# Side-chain replacements in a minibinder against Arp2/3 complex subunit 5

A lone histidine supplies the only aromatic ring in a largely helical site on actin-related protein 2/3 complex subunit 5 from Oomycota, the target of this 88-residue minibinder.

Target sequence: MGEDENSIAEEVQSRNSNVKRLLSERKNEEAVKASLSNPPVSSKNDSMKILNTQSILAAITACNKGEMQRAIESLTLEEEDTLMKYLTKLLATPSQSSLILDWHTKLSVKAGMGCIMRALTDRKTV

Starting binder sequence: SSLMKIALFVRLLRHIFAKKSKKYDKKDVQKDLVKVLKELKKFLEKNEKNGEIDEKKLDEFMEKIKKKYSKYLGNYNLEESLEEVAKQ

Structure prediction before any mutation:
Amino acid sequence: MGEDENSIAEEVQSRNSNVKRLLSERKNEEAVKASLSNPPVSSKNDSMKILNTQSILAAITACNKGEMQRAIESLTLEEEDTLMKYLTKLLATPSQSSLILDWHTKLSVKAGMGCIMRALTDRKTV
Amino acid sequence: SSLMKIALFVRLLRHIFAKKSKKYDKKDVQKDLVKVLKELKKFLEKNEKNGEIDEKKLDEFMEKIKKKYSKYLGNYNLEESLEEVAKQ
Repeated sequence: MGEDENSIAEEVQSRNSNVKRLLSERKNEEAVKASLSNPPVSSKNDSMKILNTQSILAAITACNKGEMQRAIESLTLEEEDTLMKYLTKLLATPSQSSLILDWHTKLSVKAGMGCIMRALTDRKTV
Repeated sequence: SSLMKIALFVRLLRHIFAKKSKKYDKKDVQKDLVKVLKELKKFLEKNEKNGEIDEKKLDEFMEKIKKKYSKYLGNYNLEESLEEVAKQ
């Protein structure tokens, strides 16, 4: 419990720092992809899940339309599945609904119904 | 809240359209889902004011979508279906 949670926390914090660095360098597409690596699905620490969700939100918020399209086009299948889960989680928040829906819609075009079905049924939650 | 109802509506649409993709052509179902999501985005852009949406307008929009896409949605009671999704 403690060792696994410590390792997850270090990874989430490191990823958040890397995302912030990439955003400061205006590398918004890379920030999106970096934010999607190894989500803390096994963690029971809500603070780390919240921090990782904030990293995703920061990266997608920074993208203009062209960057959004290129980021989505660059995603692997695993990254598509991860992003779909985060967008679904973010849609339940009271802010930025139009932006989140735009990302969700464009991802749905690329990823197809399989990705949507997997995100609905996967036990590993973000 | 109206934002919560929107989130539940999107979850419901995904669930129903995923089910229907087993019965209908998968690419056609995907295309129609994308159309519904685009209509929802336009509705939000037009009707969202200070992070809020008139719930009556949202209910009317959802019923309009149900009627327009009755092929997928015609057998559902939206209020009951949203309540069921909220339990999940």

Every structure and binding outcome described here is computed rather than measured. Each mutant is built on the running best and compared with it. Initially this is the starting design, which has no reliably predicted position on the target.

## 1. V34M

Val34, in the binder's second helix, has no assignable contacts. Upon V34M, the complex is predicted to form less readily. The mutant's placement is also uncertain, leaving the loss unexplained.

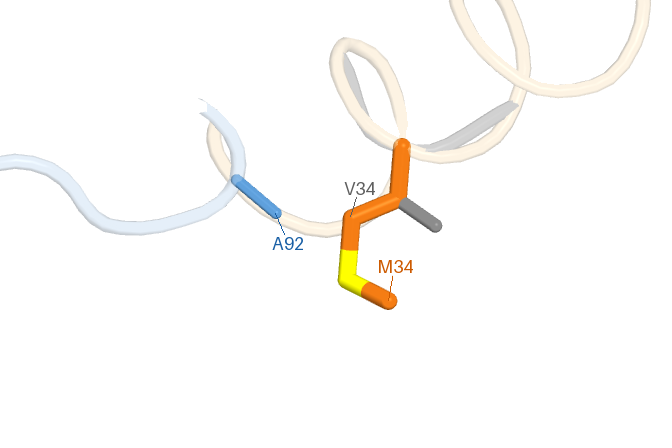
V34M near target Ala92, with the old binder laid onto the new pose (old side chain gray, new orange, target blue). The close-ups each come from a single predicted structure, whose polar contacts are dashed; the text follows the consensus of the predictions, so the two can differ.

## 2. L33H + K38A

Binder Leu33 and Lys38 also lie in the second helix, their partners unknown. This variant loses predicted affinity. No dependable pose emerges, and the two effects cannot be separated.

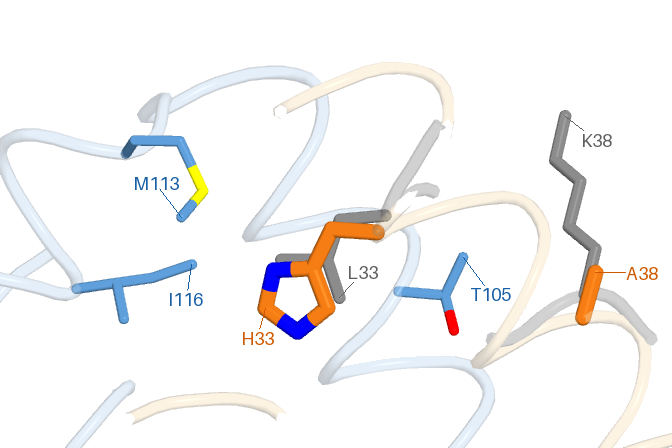
L33H + K38A with target Thr105, Met113 and Ile116.

## 3. K26W + E45N

Binder Lys26 and Glu45, toward opposite ends of the second helix, lack defined contacts. The modelled complex bearing both replacements is likely looser than with the running best. Its geometry is too uncertain to suggest why.

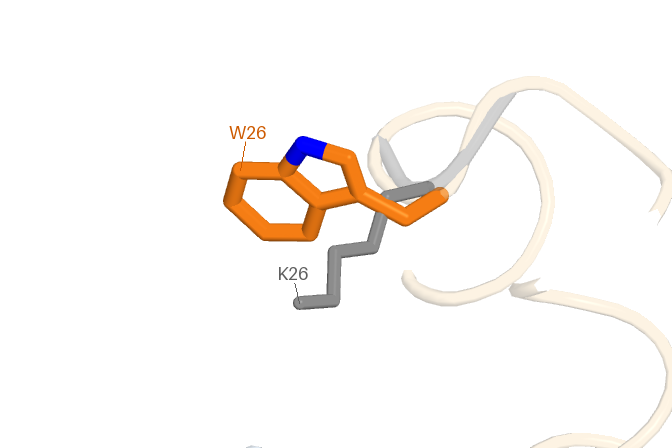
K26W, with the old binder laid onto the new pose and no target residue close enough to draw.

## 4. A18D + Q30L

Binder Ala18 and Gln30 occupy the first and second helices, respectively, without established partners. Set against the running best, this variant is a weaker binder in the prediction. It too cannot be placed reliably.

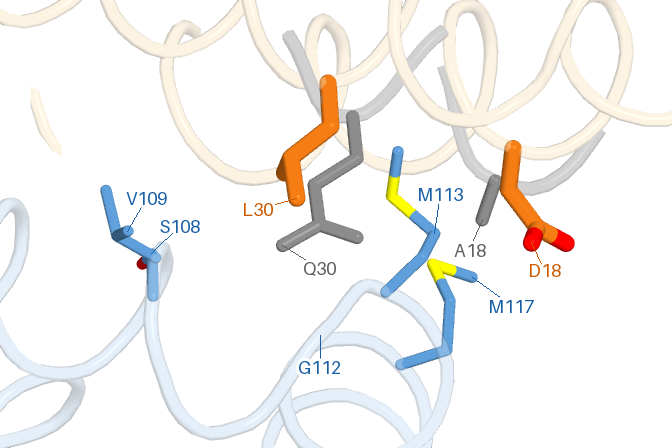
A18D + Q30L with target Ser108, Val109, Gly112, Met113 and Met117.

## 5. L40W + K41N

The contacts of binder Leu40 and Lys41, neighbours in the second helix, are unresolved. Seemingly, the variant's computed affinity is lower. No trustworthy structure shows whether added bulk or lost charge matters.

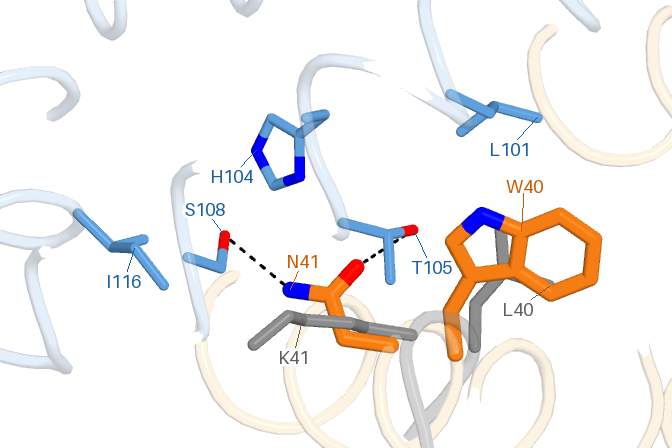
L40W + K41N near target Leu101, His104 and Thr105, with the old binder laid onto the new pose.

## 6. H15Q

His15, in the binder's first helix, has no known partner. Upon H15Q, the complex is predicted to form more readily. The binder now adopts a defined pose, with Gln15 against target Leu120, where a flexible amide may fit better than a ring. H15Q is carried forward.

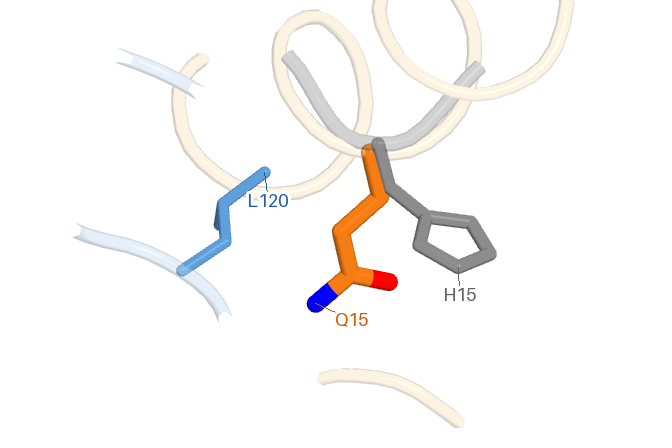
H15Q beside target Leu120.

## 7. K38H

Binder Lys38 rests against target Thr105. The K38H variant loses predicted affinity. Its pose becomes uncertain, suggesting that histidine cannot reproduce the packing of lysine's long aliphatic stem.

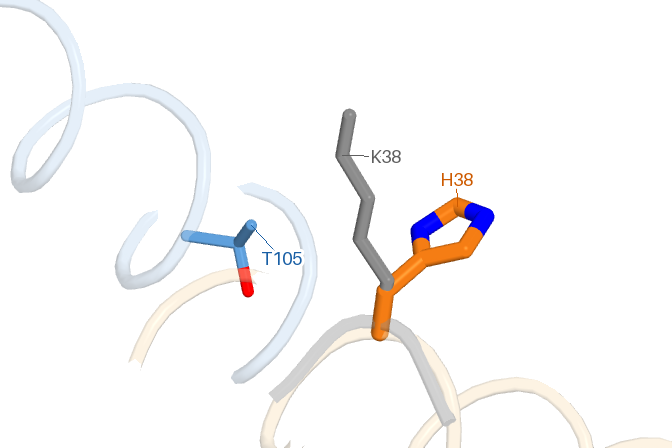
K38H beside target Thr105.

## 8. M4W + R14M

In the binder's first helix, Met4 grazes target Ala92, while Arg14 hydrogen-bonds to target Thr88 and lies against it, His104, Ile116 and Leu120. The modelled complex bearing both replacements is likely far tighter than with the running best.

Trp4 still only grazes Ala92, and Met14 retains the arginine's packing partners without the hydrogen bond. Methionine plausibly fills this rather hydrophobic pocket without the cost of burying a charge, although this pair alone cannot assign the credit. Both replacements are carried forward.

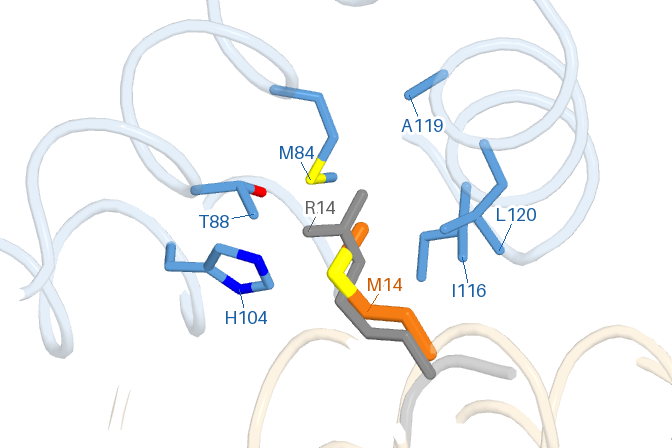
R14M among target Met84, Thr88, His104, Ile116 and Leu120.

## 9. E48K

Glu48, in a binder loop, makes no persistent target contact. The E48K variant is expected to be a weaker binder than the running best. Lys48 brushes target Ser97, a contact too slight to explain the loss.

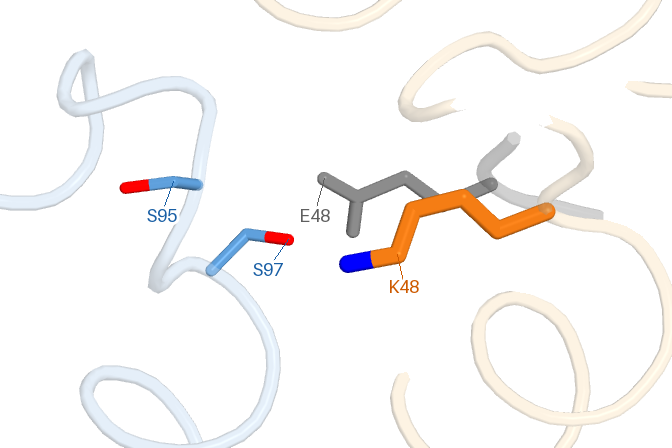
E48K near target Ser95 and Ser97.

## 10. L37H + K41I

In the binder's second helix, Leu37 meets target Thr105. Binder Lys41 forms a salt bridge with target Asp102, while lying near the like charge of target Lys65. The variant's computed affinity appears far lower.

His37 contacts target Leu101, His104 and Thr105, hydrogen-bonding to the last, and Ile41 meets Leu101 and Asp102. Although some packing is gained elsewhere, binder Met14 leaves target Ile116 and Leu120. Losing the salt bridge, partly burying a polar ring and disturbing the pocket could all contribute.

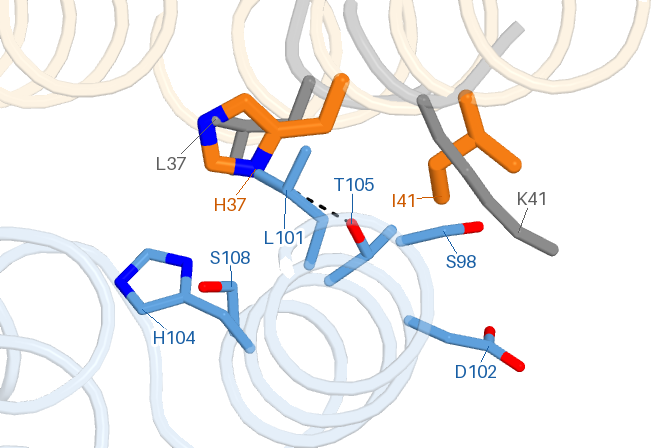
L37H + K41I with target Leu101, Asp102, His104 and Thr105.

## 11. V10R + M14V

Val10, in the binder's first helix, touches target Leu91, and binder Met14 fills the pocket beside target His104. Upon V10R + M14V, the complex is predicted to form about as readily.

Val14 reaches only His104. Arg10, however, hydrogen-bonds to target Ser97 and the backbone of Leu91 and Thr93, and lies against Leu101. These gains may offset a less completely filled pocket. The running best is unchanged.

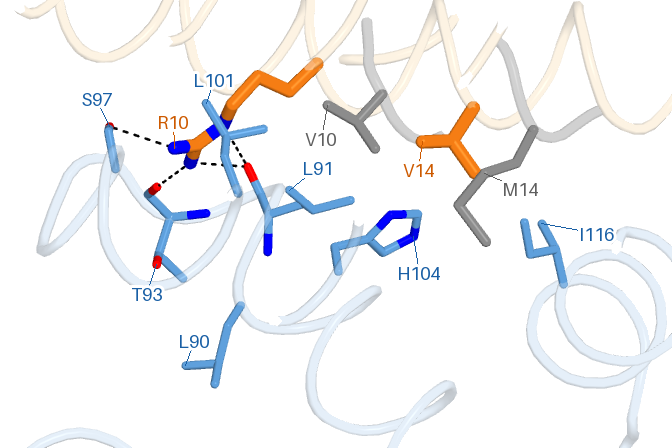
V10R + M14V with target Leu91, Thr93, Ser97, Leu101 and His104.

## 12. Q15N + L44V

Binder Gln15 contacts target Leu120, while Leu44, in the binder's second helix, skims target Leu101. The variant roughly keeps its predicted affinity. Asn15 still meets Leu120, Val44 meets target Ser98, and new packing between binder Arg11 and target Thr88 accompanies loss of the Lys41 salt bridge. That bridge therefore seems dispensable here. Neither replacement is retained.

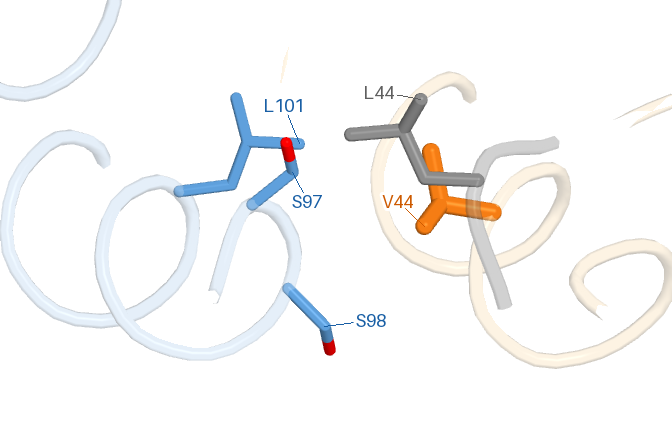
L44V near target Ser97, Ser98 and Leu101.

## 13. W4G

Binder Trp4 makes only glancing contact with target Ala92. The modelled complex bearing W4G is likely no different in strength from the running best. Gly4 has no lasting contact, so the indole seems to add little, pointing to R14M as the source of the gain in mutant 8. Trp4 stays.

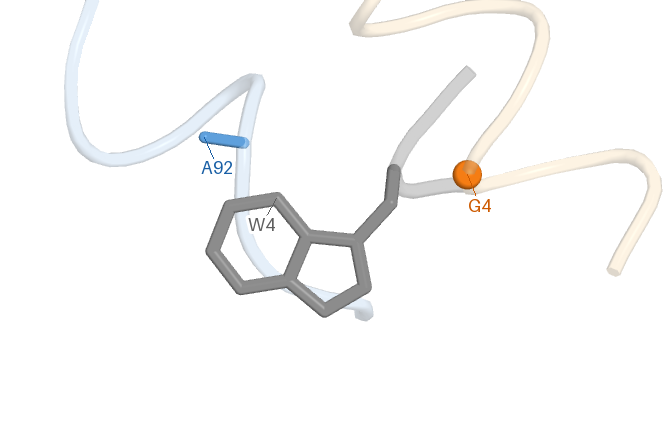
W4G beside target Ala92.

## 14. L33A + K41L

Binder Leu33 lies against target Met113, and binder Lys41 pairs with target Asp102. Set against the running best, the variant is predicted to be a far weaker binder. It has no settled pose, perhaps because the second helix loses support at two points at once.

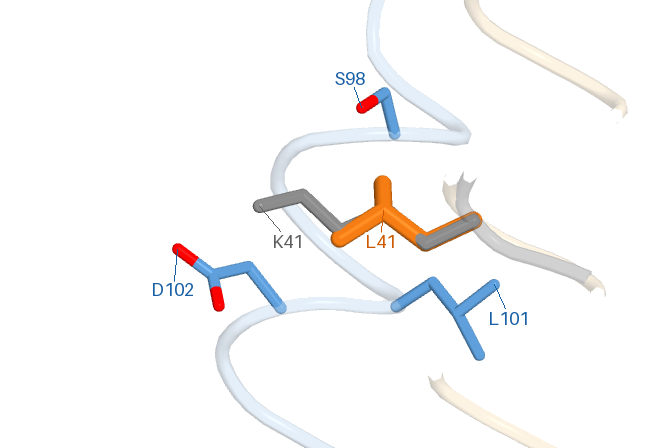
K41L near target Ser98, Leu101 and Asp102, with the variant laid onto the earlier design's pose.

## 15. L3H

Leu3, early in the binder's first helix, touches Pro94 in a target loop. Seemingly, the L3H variant's computed affinity is higher. His3 contacts both Pro94 and target Ala92, and binder Ala7 also reaches Ala92. The flat ring may seat this end of the helix more closely. L3H is carried forward.

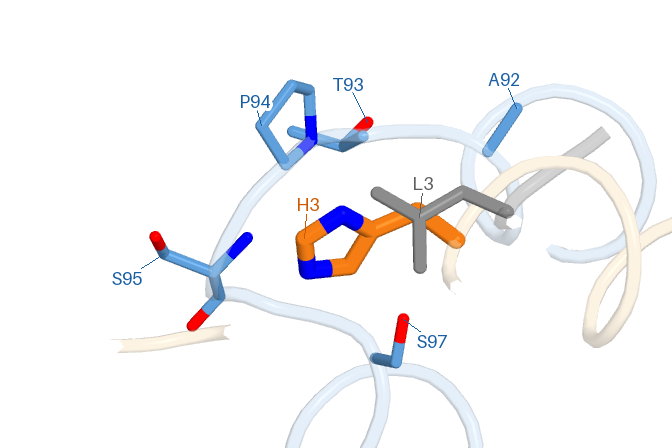
L3H with target Ala92, Thr93 and Pro94.

## 16. Q30L

Binder Gln30 hydrogen-bonds to the backbone of target Ser108 and Val109 and covers Gly112 and Met113. Upon Q30L, the complex is predicted to form about as readily. Leu30 lies against Ser108, Gly112 and Met113, while binder Leu33 loses its Met113 contact. Nonpolar packing may compensate for the missing hydrogen bonds. Gln30 is kept.

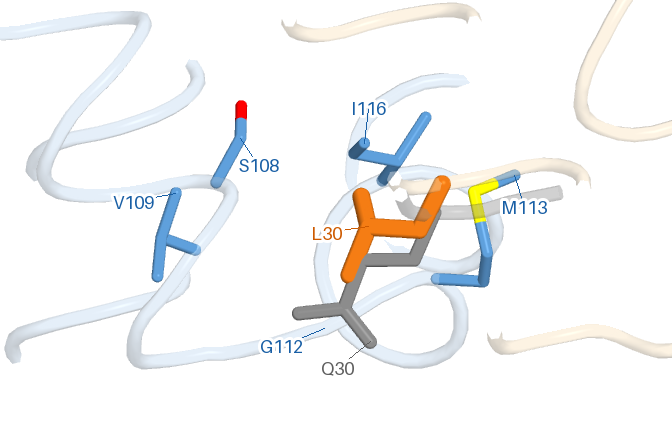
Q30L with target Ser108, Val109, Gly112 and Met113.

## 17. E48Q

In the running best, binder Glu48 just reaches target Ser95. The E48Q variant essentially keeps its predicted affinity and is not adopted. Gln48 skims target Ser97 and Ser98. Since removing the negative charge is tolerated, the loss with E48K may reflect the added positive charge.

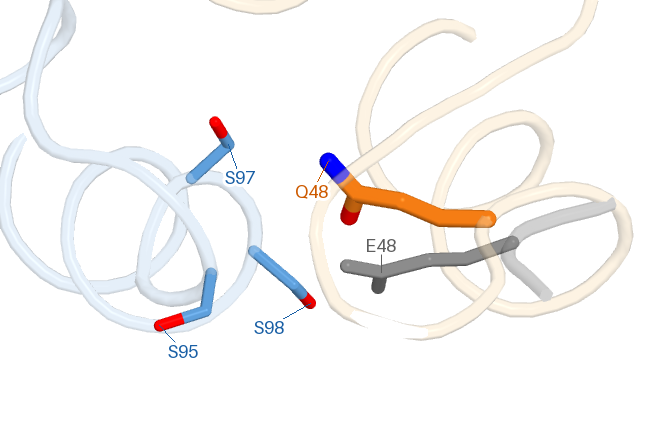
E48Q near target Ser95, Ser97 and Ser98.

## 18. L33A

Binder Leu33, which contacts target Met113, is now replaced alone. The modelled complex bearing L33A is likely looser than with the running best. Ala33 still touches Met113, but despite gains elsewhere, binder Met14 loses target Met84, His104 and Leu120. Leucine's bulk may help orient the binder so that Met14 stays seated, consistent with the losses in both paired mutants that replace Leu33.

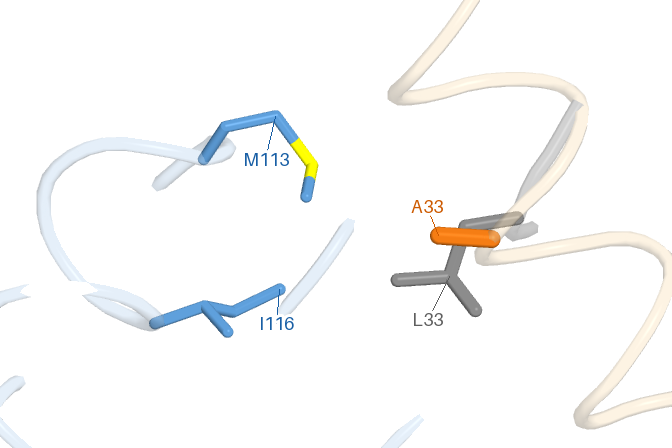
L33A with target Met113 and Ile116.

## What the target asks of a binder

The best design overall is mutant 15, carrying L3H + M4W + R14M + H15Q. It has a confidently modelled interface and is predicted to bind far better than the start.

Final binder sequence: SSHWKIALFVRLLMQIFAKKSKKYDKKDVQKDLVKVLKELKKFLEKNEKNGEIDEKKLDEFMEKIKKKYSKYLGNYNLEESLEEVAKQ

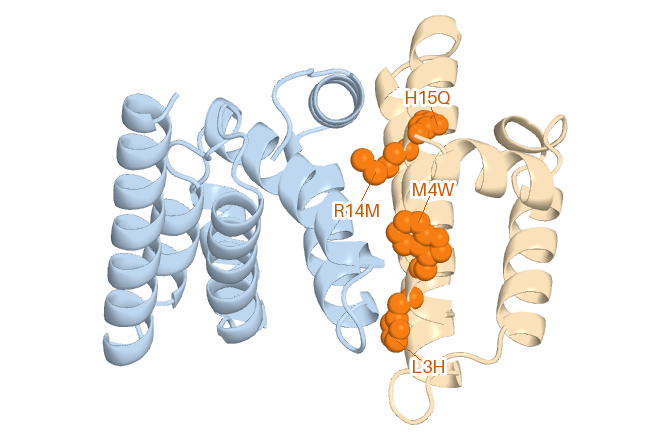
The final complex, with the target pale blue, the binder pale orange and side chains that differ from the start as orange spheres.

The predictions favor two binder helices making mostly nonpolar contacts. On the first, they favor a long, uncharged side chain at position 14, where methionine reaches target Met84, Thr88, His104, Ile116 and Leu120. Valine there is tolerated alongside Arg10. An amide suits position 15, against target Leu120, and histidine suits position 3, against target Ala92 and Pro94. Position 4 accepts even glycine.

On the second helix, the predictions favor leucine at 33, against target Met113, and lysine at 38, against target Thr105, while position 30 takes glutamine or leucine. Keeping binder Leu37 and Lys41 near target Leu101 and Asp102 also appears prudent, although neither is replaced alone. The predictions disfavor shrinking Leu33 to alanine, histidine at 15 or 38, lysine at 48 and, by inference, arginine at 14.